# Side-chain swaps in a minibinder against a Burkholderia death-on-curing toxin

A phenylalanine stands near the start of a helix in the target, just past a loop bearing two aspartates, so that an aromatic ring lies beside a patch of negative charge. The target is a Burkholderia toxin of the death-on-curing family, from a type II toxin-antitoxin system. All structures and binding outcomes described here were estimated by computation, and none was measured.

Target sequence: MLDLDYVITIHDEIIRDFGGLGGFAHAGRGGVEAALHRVENHAHYAGLDDVFGIAATYAVAIARGHVFNDANKRTGLTCALTYMERTTHCRS

Starting binder, 94 residues: PKTPKEEIAEALAPLKEALASGRVASREDWERADRVLAKYLPRILRGRRKKRLLRRAAESELFRERPGEPDESFGQRFLLALLEAGAKVLKAEE

Predicted complex (target, then binder):
């Protein structure tokens, strides 16, 4: 599972690379925490071997959660891909 | 010999069919997709390919929300579309 600080780092890199308004949306850092908590809850019910489902949940939680000012979709996608890469590497 | 685009497309096809039909994809179909993704995902996520992938995804109709689409369908469709776009990035560099 990706931790909060790592997700924030991913978002910062995306803003550097693609532009846009950095920083958290209205709910602040707590908005990102809540999104990650939803991913953890999904993983609990689905099991840790549901890698594709967990990755999709990252995309939903961040892209639709409006947790950052900008780049919510790119951040969600990058988190999903990063999760799959880390977990797929461990499974190969 | 199959190209990366063809291999990824074949691996994702059963998952896309299950999503479209409202059925759960089989473990075997998911495991097949996982093996193919493990082969190609590290290449997709390296350097300029990763940036190119994210640019393509951001410009794609696949990024657009569909009216009334449930979160689960959105997430799965979005991820599948992103992986197919990744295959195109790999093909472009052959």
């Amino acid at each position: 599972m990706l931790d909060l600080d790592y997700v924030i780092t991913i978002h910062d890199e995306i803003i550097r690379d693609f532009g846009g308004l950095g920083g958290f949306a209205h709910a602040g850092r707590g908005g990102v925490e809540a999104a990650l908590h939803r991913v953890e809850n999904h993983a609990h019910y689905a099991g840790l071997d549901d890698v594709f489902g967990i990755a999709a949940t990252y995309a939903v939680a961040i892209a639709r959660g409006h947790v950052f000012n900008d780049a919510n979709k790119r951040t969600g996608l990058t988190c999903a891909l990063t999760y799959m890469e880390r977990t797929t590497h461990c499974r190969s | 010999p199959k190209t990366p685009k063809e291999e990824i497309a074949e691996a994702l096809a059963p998952l896309k069919e299950a999503l479209a039909s409202g059925r759960v994809a089989s473990r075997e179909d998911w495991e097949r997709a996982d093996r193919v993704l493990a082969k190609y995902l590290p290449r997709i996520l390296r350097g300029r390919r990763k940036k190119r992938l994210l640019r393509r995804a951001a410009e794609s109709e696949l990024f657009r929300e569909r009216p009334g689409e449930p979160d689960e369908s959105f997430g799965q469709r979005f991820l599948l579309a992103l992986l197919e776009a990744g295959a195109k990035v790999l093909k472009a560099e052959e």

Each variant carried one swap and was compared with the reference, the best design up to that point, which was initially the starting binder.

## 1. D71→M

D71→M, compared with the reference, was predicted to reduce affinity for the target. In the binder's fourth helix, D71 had rested against target V60 and formed a salt bridge with target R64. Methionine cannot pair with that charge, a likely cause of the loss, although the variant could not be placed reliably on the target.

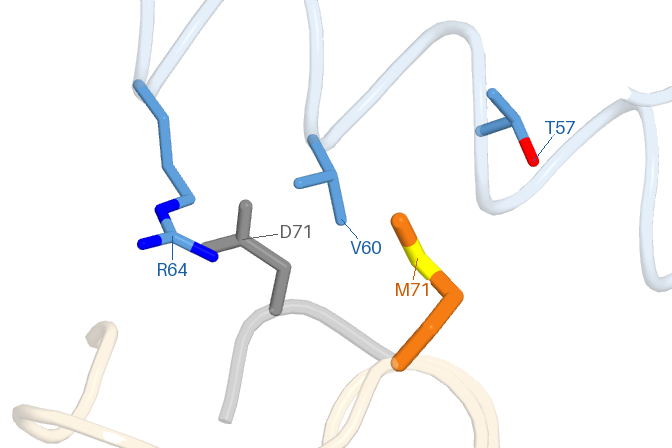
D71→M, with the old side chain in gray, the new one in orange and target T57, V60 and R64 in blue. Here and below, any dashes link polar atoms that lie close in one sampled model; the text counts only contacts that most of the models share.

## 2. K51→N

When K51→N was applied to the binder, predicted binding stayed about flat. The third-helix lysine had formed a salt bridge with target D17, which the shorter asparagine only grazed, while binder L53 gained contact with target L81. Either the bridge contributed little or the new packing offset its loss. K51 was retained.

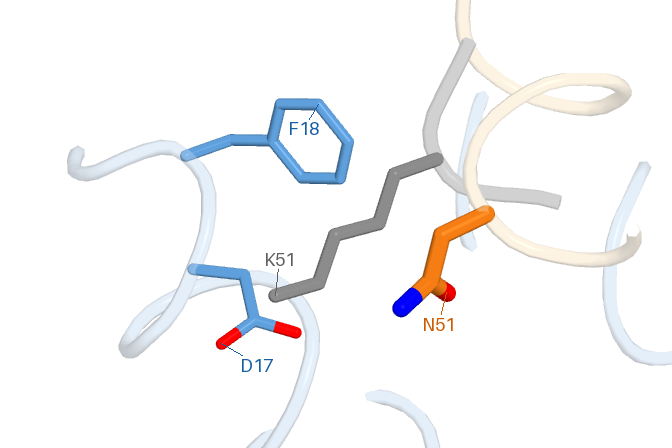
K51→N beside target D17 and F18.

## 3. L41→V

Modelling suggested that L41→V had little effect on recognition of the target. Both side chains lay against target M84 from the binder's second helix, so a smaller hydrophobic residue apparently sufficed. The reference was unchanged.

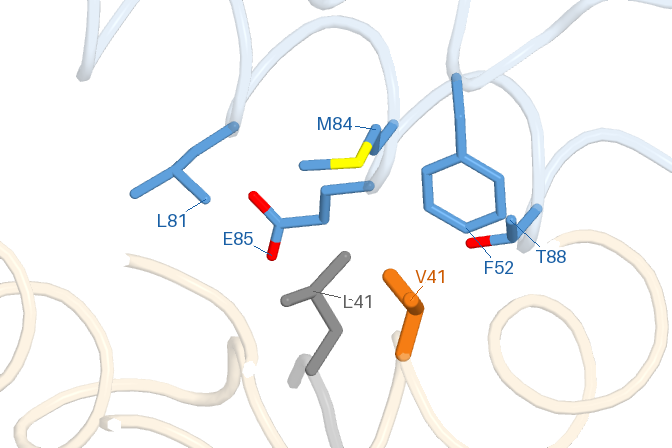
L41→V with target F52, L81, M84, E85 and T88.

## 4. W30→R

Introducing W30→R gave tighter predicted binding. The second-helix tryptophan had covered target V51 and F52, whereas arginine formed a salt bridge with target D50. Complementing the acidic loop seemed to be worth more than the aromatic packing it replaced. This variant became the reference.

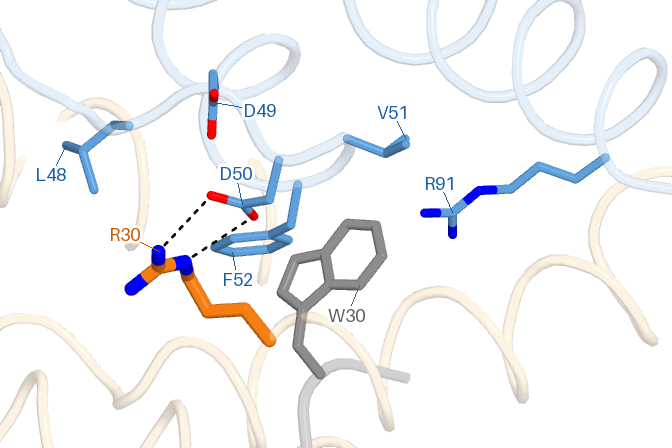
W30→R with target L48, D49, D50, V51, F52 and R91.

## 5. L41→I

For L41→I, computed binding was steady. Isoleucine kept the contact with target M84 and also reached target E85, and binder L37 joined it against M84. Binder K51 traded its salt bridge with target D17 for a hydrogen bond to that residue's backbone. Like valine, isoleucine appeared to be an adequate substitute without advantage, and L41 stayed.

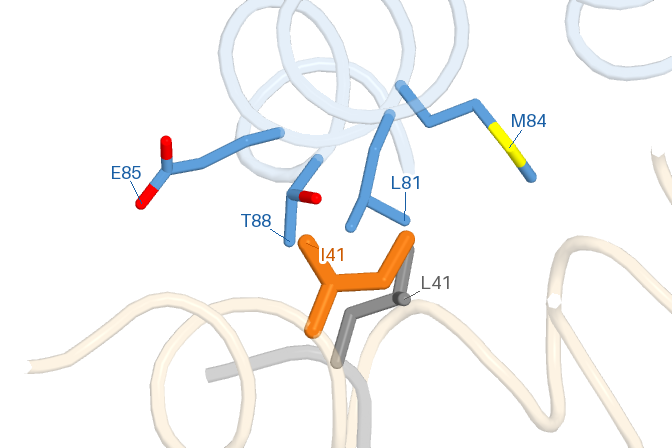
L41→I with target L81, M84, E85 and T88.

## 6. E69→Q

According to the prediction, the E69→Q variant bound far worse than the reference. E69, in a binder loop, had made a backbone hydrogen bond to target R64, and the variant had no dependable bound arrangement. Glutamine has the same backbone, so that bond alone does not explain the result. Negative charge near the arginine may have mattered.

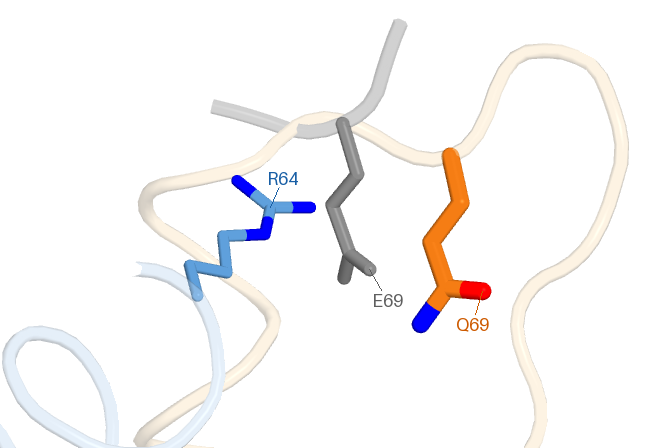
E69→Q near target R64, with the variant laid onto the earlier design's pose.

## 7. D71→L

Relative to the reference, D71→L was predicted to lower affinity. Leucine might have suited target V60, but it could not replace the salt bridge to target R64, and its placement was uncertain. Two hydrophobic replacements had now lost ground, suggesting that the aspartate's charge was the useful feature.

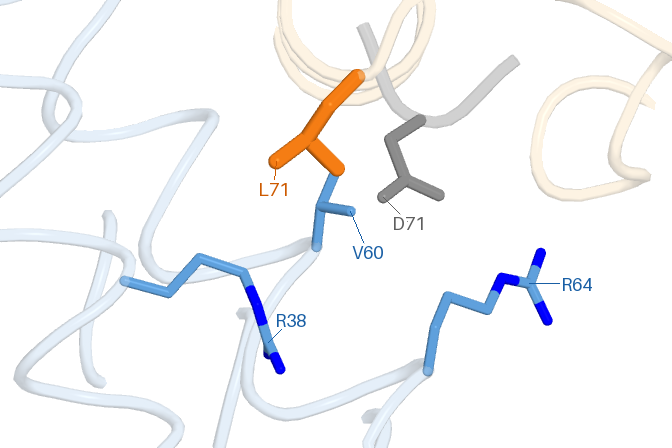
D71→L with target R38, V60 and R64.

## 8. V24→F

With V24→F applied, modelled binding remained level. This binder loop position had made no consistent target contact, and phenylalanine only brushed target L48. Elsewhere, binder K50 met target L81, and binder L54 met target T78 and L81. The added contacts brought no evident benefit, and the swap was set aside.

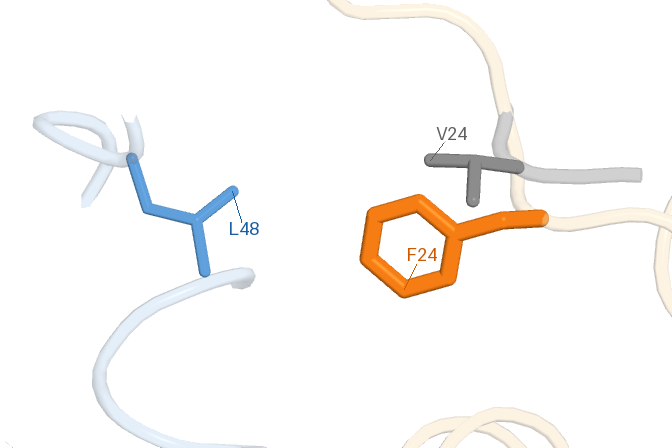
V24→F beside target L48.

## 9. P70→R

The model suggested that P70→R left recognition essentially unchanged. From the binder loop preceding the fourth helix, proline and arginine alike made only glancing contact with target R64, perhaps too little for the added positive charge to matter. Binder K50 and L53 gained packing against target L81, and binder L54 against target T78, but the reference stood.

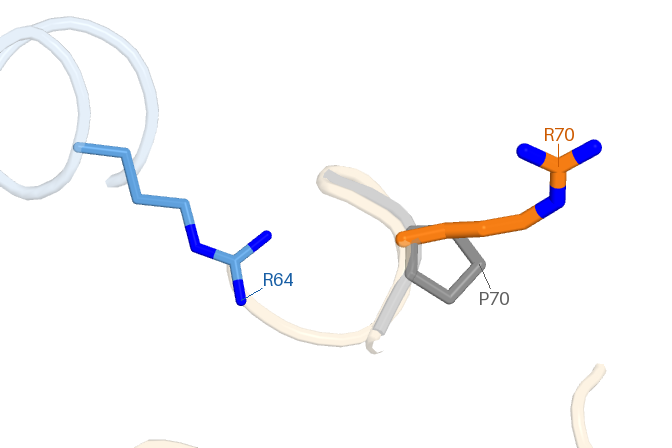
P70→R beside target R64.

## 10. F78→L

Introducing F78→L led to tighter binding in the prediction. The fourth-helix phenylalanine had contacted target A63, K73 and L77, whereas leucine scarcely reached L77, and binder F74 also lost contact with target A63. These losses do not explain the gain, though the ring may have been too bulky for its place. The swap joined W30→R in the reference.

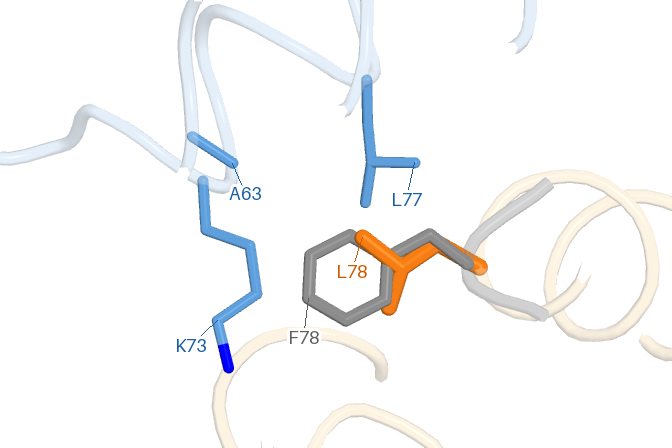
F78→L with target A63, K73 and L77.

## 11. R30→E

For R30→E, predicted binding was much lower. Arginine had lain against target D50 and F52 and paired with the charge of D50, but glutamate held no lasting contact. Binder R27 also lost its salt bridge to target D49 and its hydrogen bond to the backbone of target G47. Farther away, binder K51 left target D17 and binder L37 met target M84. Repulsion from the acidic loop probably loosened this end of the interface, and R30 was kept.

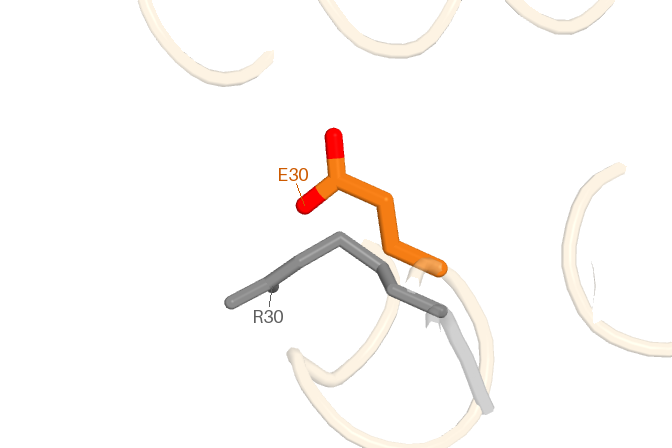
R30→E, with the old binder laid onto the new pose and no target residue near enough to be drawn.

## 12. L82→G

According to the prediction, the L82→G variant bound far better than the reference. In the fourth helix, leucine had pressed against target L77 and L81, while glycine hardly touched L77. New contacts appeared elsewhere: binder L53 with target L81, binder L54 with target I14, and a hydrogen bond from binder D34 to target T88. Binder R30 lost its packing against target D50.

Glycine usually destabilizes a helix, but removing this side chain may have let the neighbouring helices settle more favorably on the target. The swap was carried forward.

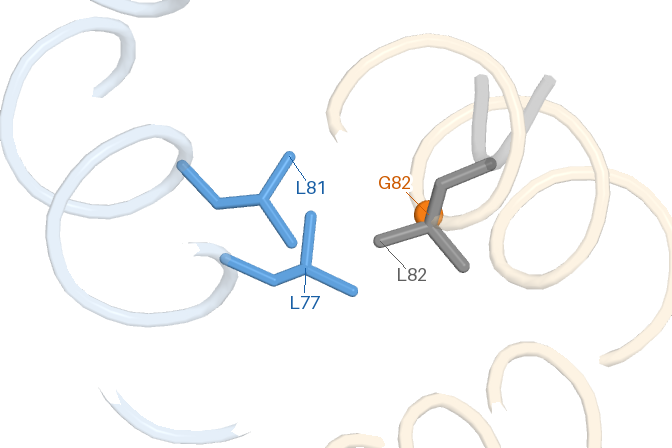
L82→G with target L77 and L81.

## 13. L15→I

L15→I, compared with the reference, was predicted to enhance affinity. Both residues contacted target F52 from the binder's first helix. Binder R30 regained its packing against target D50, while binder D34 lost its hydrogen bond to target T88. Branching nearer the backbone may have improved the fit around the ring, although the contacts leave the cause open. This variant became the reference.

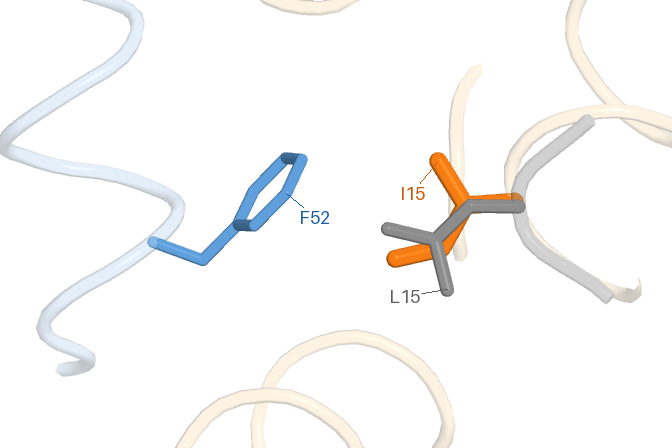
L15→I beside target F52.

## 14. R30→D

When R30→D was applied, computed binding fell sharply. Aspartate still touched target F52, but placed a negative charge next to target D50 where the salt bridge had been. Binder L83 also lost contact with target F52, and a new salt bridge from binder D34 to target R91 did not compensate. As with glutamate, repulsion was the likely cause.

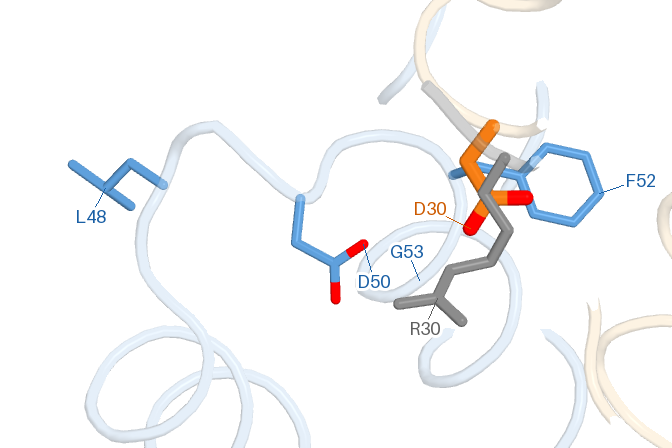
R30→D with target L48, D50, F52 and G53.

## 15. R30→N

Modelling suggested that R30→N hindered recognition of the target. Asparagine preserved the packing against target D50 and F52, with a hydrogen bond to D50 in place of the salt bridge. The penalty was milder than for either acid, consistent with a neutral group that avoided repulsion but lacked arginine's attraction. R30 remained.

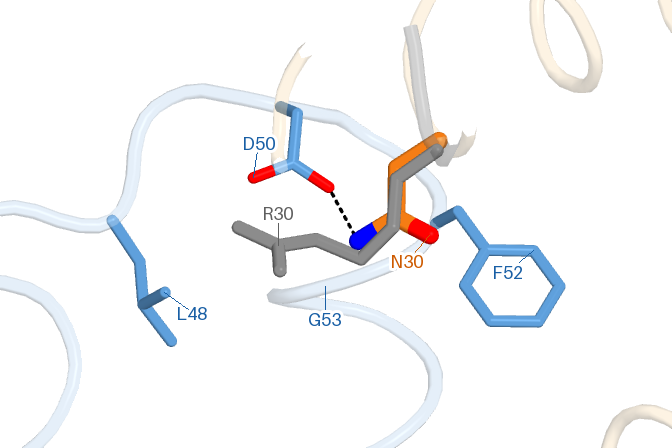
R30→N with target L48, D50, F52 and G53.

## 16. R55→E

Introducing R55→E left predicted binding steady. The third-helix arginine had only skimmed target F18, whereas glutamate lay against it, and binder D34 gained a salt bridge to target R91. Tolerance of the reversal suggested that charge mattered little beside this ring. The swap was not adopted.

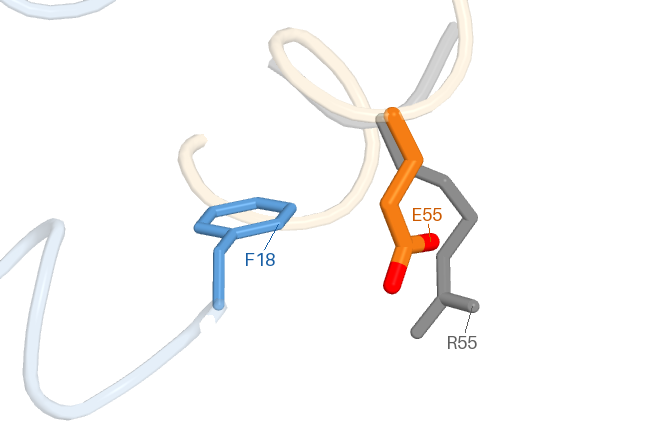
R55→E beside target F18.

## The final design and the target's preferences

The best design was variant 13, which combined L15→I + W30→R + F78→L + L82→G and was predicted to bind far better than the start, with a confidently modelled interface.

Final sequence: PKTPKEEIAEALAPIKEALASGRVASREDRERADRVLAKYLPRILRGRRKKRLLRRAAESELFRERPGEPDESFGQRLLLAGLEAGAKVLKAEE

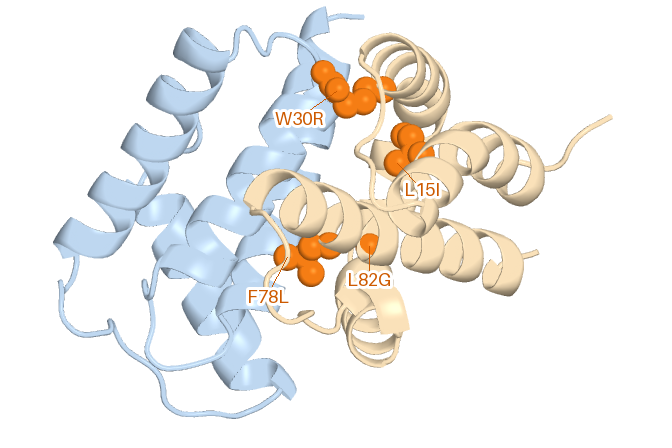
The whole final complex, with the target in pale blue, the binder in pale orange and the side chains that differ from the start as orange spheres.

The predictions favored a hydrophobic centre flanked by complementary charges. Binder I15, L79 and L83 gathered around target F52, with isoleucine preferred to leucine at position 15. Binder L41, L45, L53, L54 and F63 covered the target helix running through L77, L81 and M84. At one flank, binder R27 and R30 paired with target D49 and D50, and arginine was the best residue tried at position 30. At the other, binder E65, E69 and D71 engaged target R64. Many of these positions were never varied, so their roles rest on modelled contacts alone.

Less bulk was favored at binder positions 78 and 82, where leucine, which finally rested on target A59, and glycine outperformed larger residues. Binder positions 24, 41, 51, 55 and 70 tolerated the swaps tried without benefit. The predictions argued against a hydrophobic replacement for binder D71, and most strongly against glutamine at position 69 or an acidic side chain at position 30.